The target is a bacterial rhodanese-like domain-containing protein.

Target sequence: MISANNHVATTSRQSTHHERPSLYGDKTPQETWDMLASQPDAVLIDVRSSAEWSYVGVPDLSGVSREISLIAWQEFPGMAVNPNFVEQVKGIAPDPATPLLFLCRSGVRSQSAADAVMAAGYTACFNVLEGFEGDKNDAGHRGAAGGWKFRGLPWKQR

Starting minibinder sequence: MSPEEQREIVREYADIMEEMDPEEQQRVLRSSERMRELYRRQGALGGSPDIAVMAEMLRILKQLLR

Co-folded model of the target and the binder:
């Protein structure tokens, strides 16, 4: 250690290891819910495709007095990256200090989305770990090993 | 087709396509006359997902990746 460690809260230095995703912040699904409940300006953005919104469902944020924002990172059917993604985020949250949480199926697209928005100057971006449905379990099924739905948070089918 | 089968088609399609770079995505979507037709059908629906079309696109994608 560069031994200046006892002048300030030094615990954050250990979070620079690669195994922990240490983008500007990761939040579990429950931490996301709690943050939406406690911070009136926070916005949850679902970056999945329209096919997923239609067939898999979306978070129901009525219990925390929010509305889910639906902005695809990769657009159905071709799944090309949305060239207007950052502009669309700016349209719903023009203040770059707005806390933004990004949710996808399992966490991969939401990481890419958060990175793009941070590169555009946003200062409080969070990846929602596990996403909406989580990864497959040992039997190849989603929703049984993690995710918004597995953690029992409110969601709805359209 | 059951709702769970529909959801699995949507999940698998997203899994496969999101791992590809843009050039790969275009190559697989233009890989055959049948796939081009299916892609055109999805676009003609104004971006609304058609699960039967997705199911066939998924089958072709899986064949291309074996």
């Amino acid at each position: 250690m560069i031994s200046a460690n006892n002048h300030v809260a030094t615990t954050s230095r250990q979070s620079t290891h690669h195994e922990r995703p240490s983008l500007y912040g990761d939040k579990t699904p429950q931490e996301t819910w709690d943050m939406l409940a406690s911070q009136p300006d926070a916005v949850l953005i679902d970056v999945r495709s329209s096919a997923e919104w239609s067939y898999v469902g979306v978070p129901d944020l009525s219990g925390v007095s929010r509305e889910i924002s639906l902005i695809a990172w990769q657009e159905f059917p071709g799944m090309a990256v949305n060239p207007n993604f950052v502009e669309q985020v700016k349209g719903i949250a023009p203040d770059p200090a707005t806390p933004l949480l990004f949710l996808c199926r399992s966490g991969v697209r939401s990481q890419s989305a958060a990175d793009a928005v941070m590169a555009a100057g946003y200062t409080a971006c969070f990846n929602v770990l596990e996403g909406f449905e989580g990864d497959k379990n040992d039997a190849g099924h989603r929703g049984a090993a993690g995710g918004w739905k597995f953690r029992g948070l409110p969601w709805k089918q359209r | 087709m059951s709702p769970e089968e529909q959801r699995e088609i949507v999940r698998e399609y997203a899994d496969i396509m999101e791992e590809m770079d843009p050039e790969e995505q275009q190559r697989v979507l233009r890989s055959s006359e049948r796939m081009r037709e299916l892609y055109r059908r999805q676009g003609a629906l104004g971006g609304s997902p058609d699960i039967a079309v997705m199911a066939e696109m998924l089958r072709i994608l899986k064949q291309l990746l074996r």

All structures and outcomes described here are computed predictions, and none has been measured in an experiment.

The Q42→M form of the binder is predicted to grip the target less tightly than the starting design. In binder helix 3, Q42 rests against the target's F76 and P77. Methionine keeps the contact with F76 but loses P77, so a greasier side chain does not necessarily fit this nonpolar loop better. The starting design remains the running best.

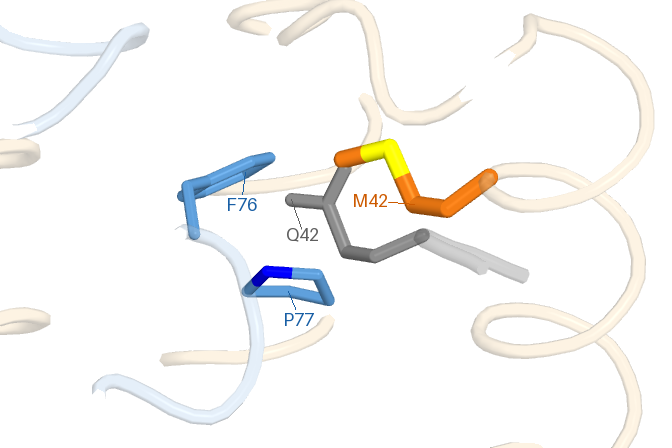
Binder mutation Q42→M beside target F76 and P77, with the old side chain in gray, the new one in orange and target residues in blue. Dashes in these pictures mark polar contacts in a single prediction; the text follows the consensus of the predictions, so the two can differ.

Carrying Y39→F, the modelled complex appears more stable than the running best. This helix 3 ring lies against target P77 and G78 both before and after the mutation, so the contacts alone do not explain the gain. Phenylalanine lacks the hydroxyl of tyrosine, which may make it cheaper to shield from water. Y39→F is carried forward.

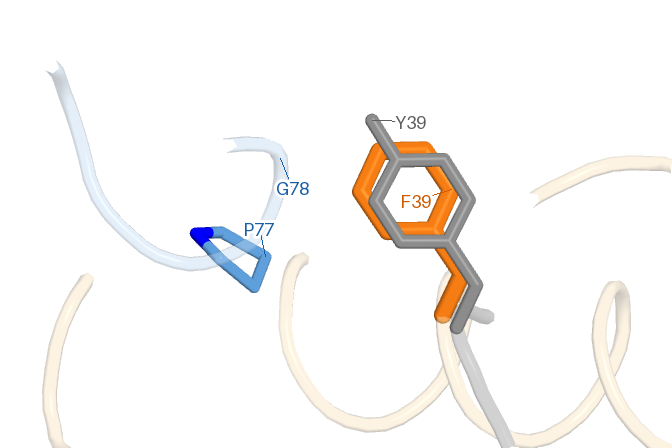
Binder mutation Y39→F beside target P77 and G78.

Within the binder, the E8→D change leaves predicted affinity about the same. E8, in helix 1, only grazes target K136, and the shorter aspartate keeps the negative charge while making no lasting contact. The running best retains E8.

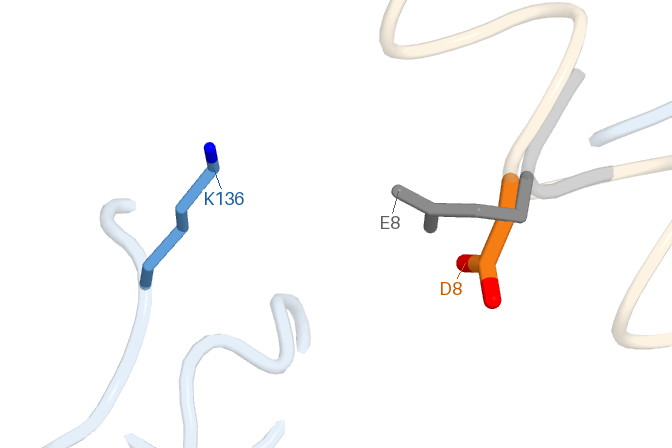
Binder mutation E8→D with target K136.

Consider M17→P. Relative to the running best, computed affinity is lowered. Proline still meets target M79, as methionine does, and binder Y13 now touches it too. However, binder E18 loses its salt bridge to target R109, and the backbone of binder G47 loses a hydrogen bond to target S50. Proline cannot donate a backbone hydrogen bond, so it probably distorts helix 1.

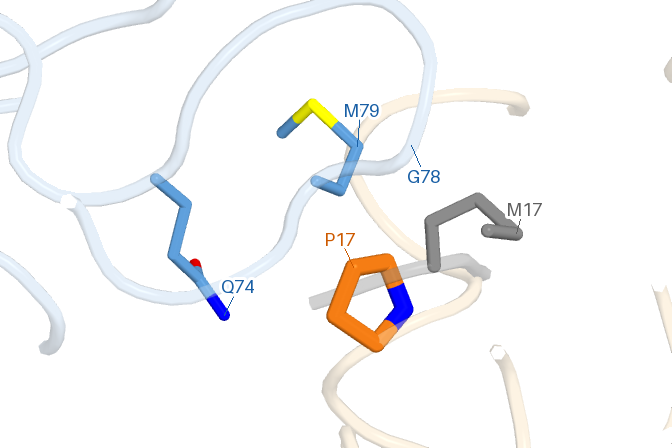
Binder mutation M17→P with target Q74, G78 and M79.

The predicted effect of Y13→G on binding is strongly detrimental. From helix 1, Y13 presses against target F76 and P77 and hydrogen-bonds to the P77 backbone, whereas glycine hardly reaches F76. Binder M17, Q25 and L29 also lose their hold on the target's G78–M79 stretch. New contacts elsewhere, including binder A14 against target R105, apparently cannot replace the aromatic anchor.

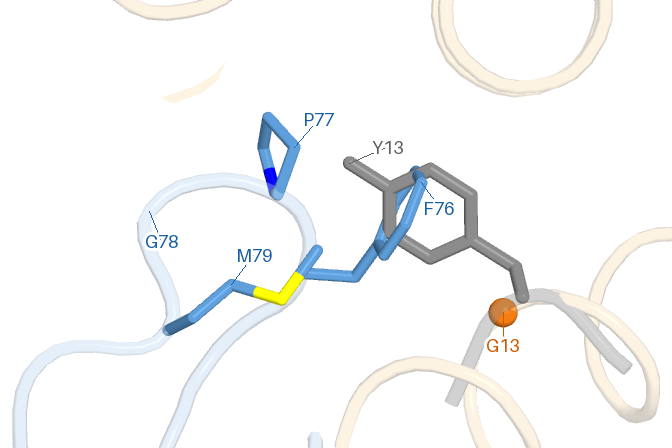
Binder mutation Y13→G with target F76, P77, G78 and M79.

If we introduce R11→G, we can expect looser binding. R11, in helix 1, forms a salt bridge with target E133, although it also sits near the positive charges of target R142 and K149. Glycine removes attraction and repulsion alike and only brushes target R105. It likely suffers from offering nothing in exchange and from making the helix more flexible.

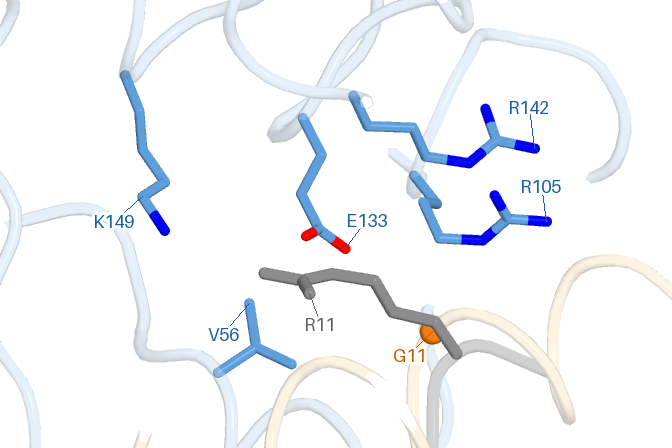
Binder mutation R11→G with target V56, R105, E133, R142 and K149.

With E8→R, the modelled complex appears less stable than the running best. The faint contact with target K136 disappears, and arginine finds no regular partner. Elsewhere, binder M57 gains contact with target F76 and P77, while binder Q25, L29 and G47 lose interactions. A plausible cause of the decline is the reversal of charge near a target lysine.

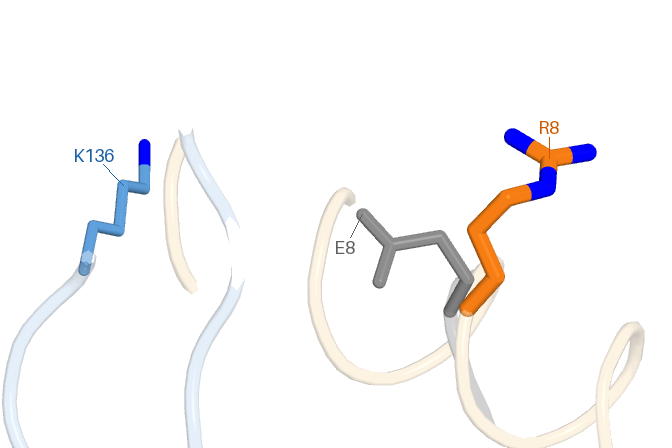
Binder mutation E8→R with target K136.

The E8→A mutant is predicted to hold the target less tightly. Alanine gives up the light touch on target K136, which now pairs with binder D15. Since aspartate is tolerated at position 8 while arginine and alanine fall behind, negative charge seems to help here even without a firm contact, perhaps through longer-range attraction.

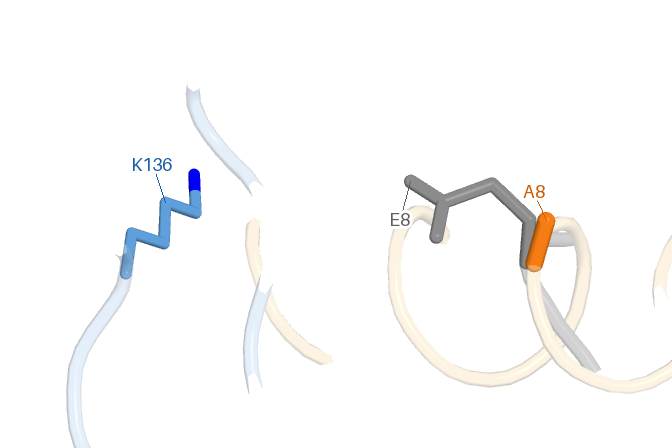
Binder mutation E8→A with target K136.

The Q42→Y change greatly decreases the binder's predicted affinity. Tyrosine lies against target F76 and P77, as glutamine does, and binder D15 gains a salt bridge to target K136, so the contacts do not account for the drop. The bulky ring may be hard to accommodate without shifting the binder.

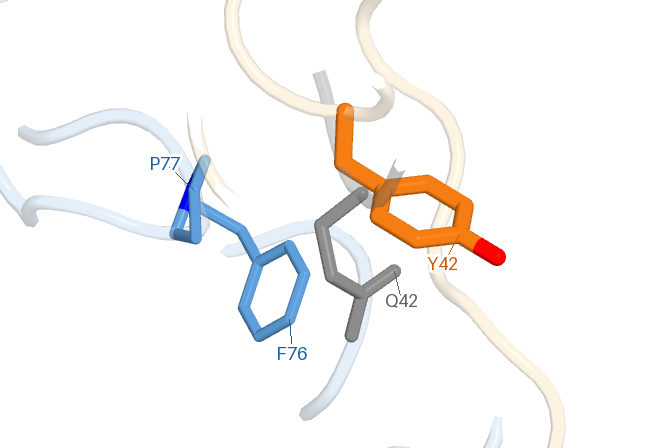
Binder mutation Q42→Y beside target F76 and P77, with the old binder superimposed on the new pose.

Now take Q42→N. Computed affinity falls far below that of the running best. Asparagine keeps the amide and still touches target F76 and P77, but it is one carbon shorter. Although some contacts form elsewhere, binder Q25 loses its hydrogen bond to the target's M79 backbone, and binder L29 leaves target G78. Together with the methionine and tyrosine mutants, this suggests that position 42 benefits from glutamine's particular combination of reach, size and polarity.

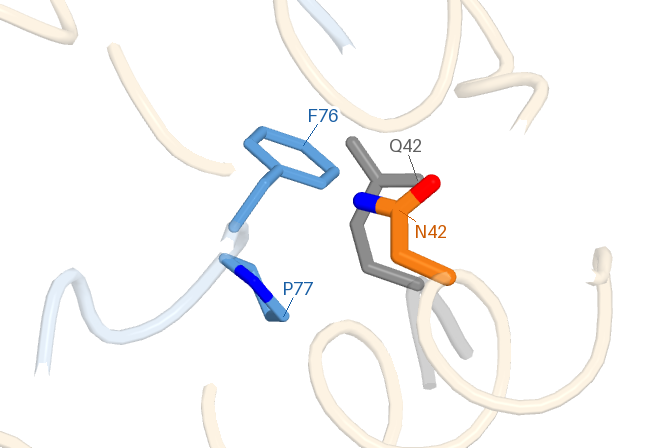
Binder mutation Q42→N beside target F76 and P77.

The effect of E18→D on modelled binding is highly unfavorable. E18, in helix 1, lies along target R109 and forms a salt bridge with it. Aspartate pairs with target R105 instead, and the hydrogen bond from binder Q25 to the target's M79 backbone is lost. The charge is unchanged, so the length needed to reach R109 is probably what matters.

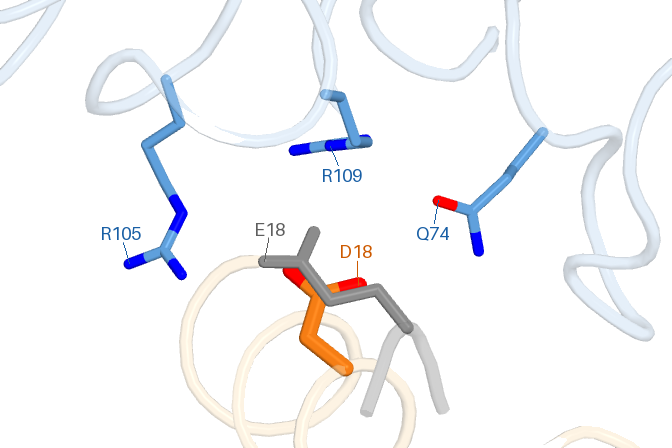
Binder mutation E18→D with target Q74, R105 and R109.

If we introduce Y13→H, the prediction is much looser binding. This mutant cannot be placed reliably on the target, so its contacts cannot be interpreted. Histidine is smaller and more polar than tyrosine and, like glycine, may be unable to cover target F76 and P77 while also bonding to the P77 backbone.

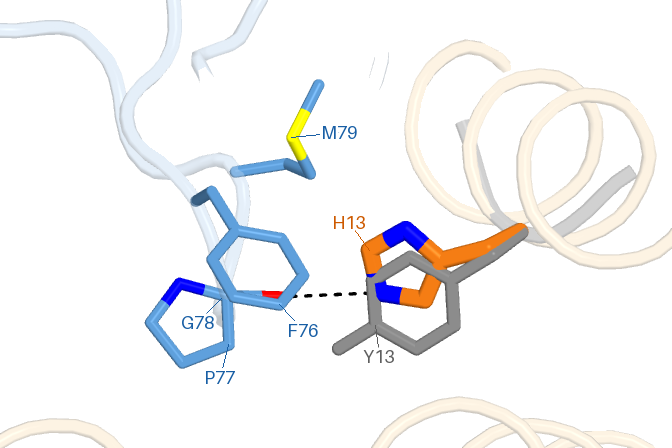
Binder mutation Y13→H with target F76, P77, G78 and M79.

The M17→E form of the binder is expected to grip the target less tightly. Glutamate touches target G78 as well as M79, but binder Y13 loses both its packing and its hydrogen bond at target P77, and binder Q25 lets go of the M79 backbone. Methionine, being nonpolar and comfortable in a helix, seems to suit this spot better than either a charge or a proline.

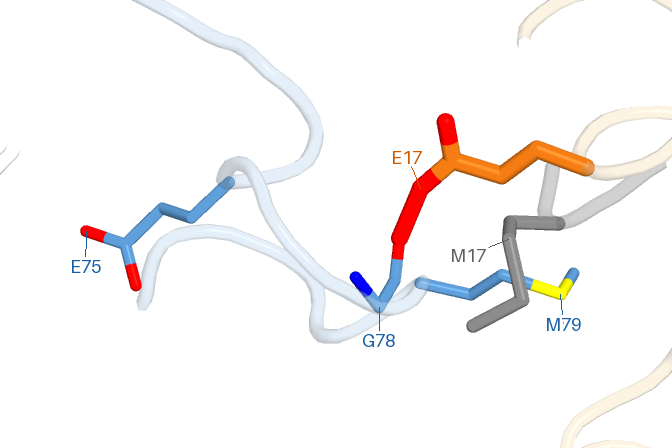
Binder mutation M17→E with target E75, G78 and M79.

Carrying F39→L, the computed complex appears less stable than the running best. Leucine reaches target P77 but not G78, whereas phenylalanine spans both. Among other shifts, binder Y13 stops packing against P77. Taken with the tyrosine comparison, this points to a flat, nonpolar ring as the best fit of those tried, and F39 stays.

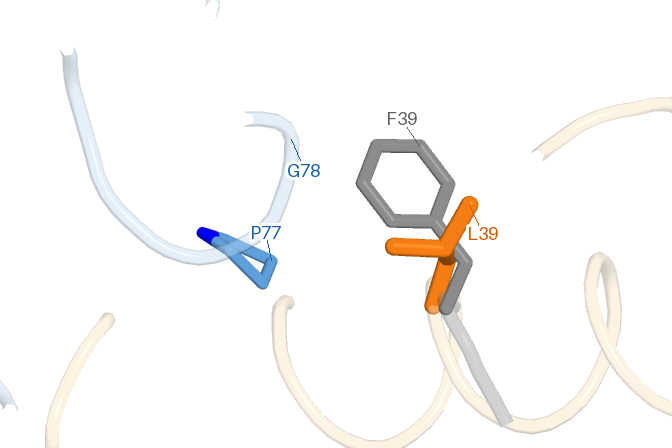
Binder mutation F39→L beside target P77 and G78.

Within the binder, the A14→E change increases predicted affinity. A14, in helix 1, only skims target E52, M79 and R109. Glutamate extends far enough to hydrogen-bond to target S49 and settle against E52 and M79. Nearby, binder E18 gains contact with M79, and binder Q25 moves its hydrogen bond from the backbone of M79 to that of target G78. Filling the gap and adding a polar bond seem to outweigh the repulsion from E52. A14→E joins Y39→F in the running best.

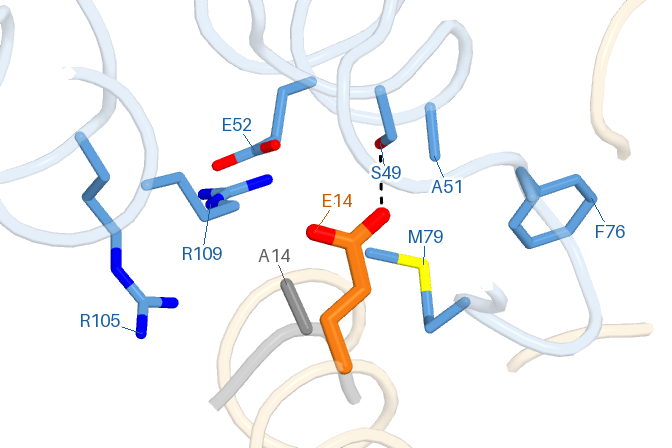
Binder mutation A14→E with target residues including S49, E52, M79 and R109.

Consider R11→D. Relative to the running best, modelled affinity is raised. Arginine pairs with target E133 but sits against the like-charged R142. Aspartate reverses the arrangement, forming salt bridges with target R105, K136 and R142 at the price of lying near E133. This patch appears to be mainly positive, which would explain why an acid helps where glycine, which only removes the side chain, does not. A residue that already makes a salt bridge can therefore still be improved by reversing its charge. R11→D is kept.

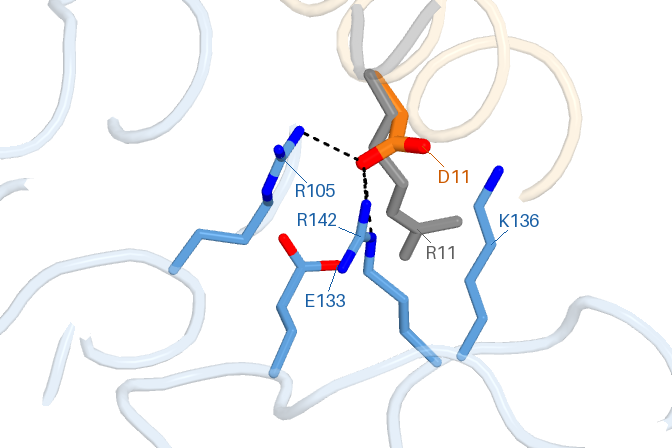
Binder mutation R11→D with target R105, E133, K136 and R142.

The best design overall combines R11→D, A14→E and Y39→F, and it is predicted to bind far better than the starting design.

Final sequence: MSPEEQREIVDEYEDIMEEMDPEEQQRVLRSSERMRELFRRQGALGGSPDIAVMAEMLRILKQLLR

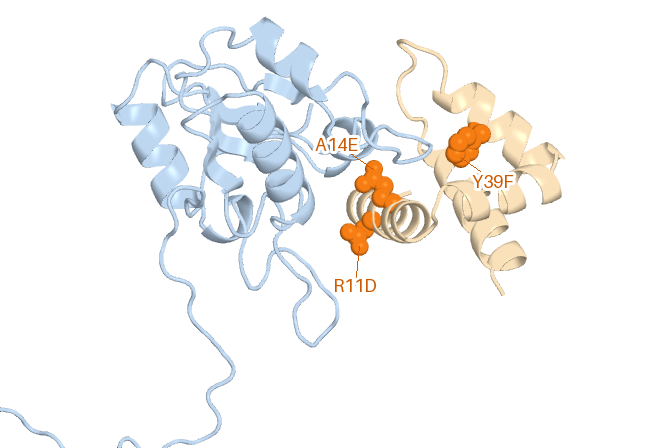
The whole final complex, with the target in pale blue, the binder in pale orange and the side chains from R11→D, A14→E and Y39→F as orange spheres.

The predictions favor a binder that presents acidic side chains from helix 1 to the target's basic patch. Binder D11 and D15 pair with target R105 and R142, and D11 also reaches K136. Binder position 18 appears to need the full length of glutamate to meet target R109. Glutamate also suits position 14, where it bonds to target S49, while either acid serves at the peripheral position 8.

They also favor a close fit around the target's F76–M79 loop. On the binder, that means tyrosine at 13 for packing and a hydrogen bond to the loop's backbone, methionine at 17, phenylalanine at 39 and glutamine at 42. Binder Q6, R7, V10, P49, I51 and M54 complete the interface around target A51, Y55 and V56, though no mutant tests their preferences.

The changes to avoid, according to the predictions, are glycine at binder position 11, glycine or histidine at 13, proline or glutamate at 17, and loss of the negative charge at 8. Even mild-looking swaps, such as shortening E18 or Q42 or trading the F39 ring for leucine, weaken modelled binding, as does placing methionine or tyrosine at 42.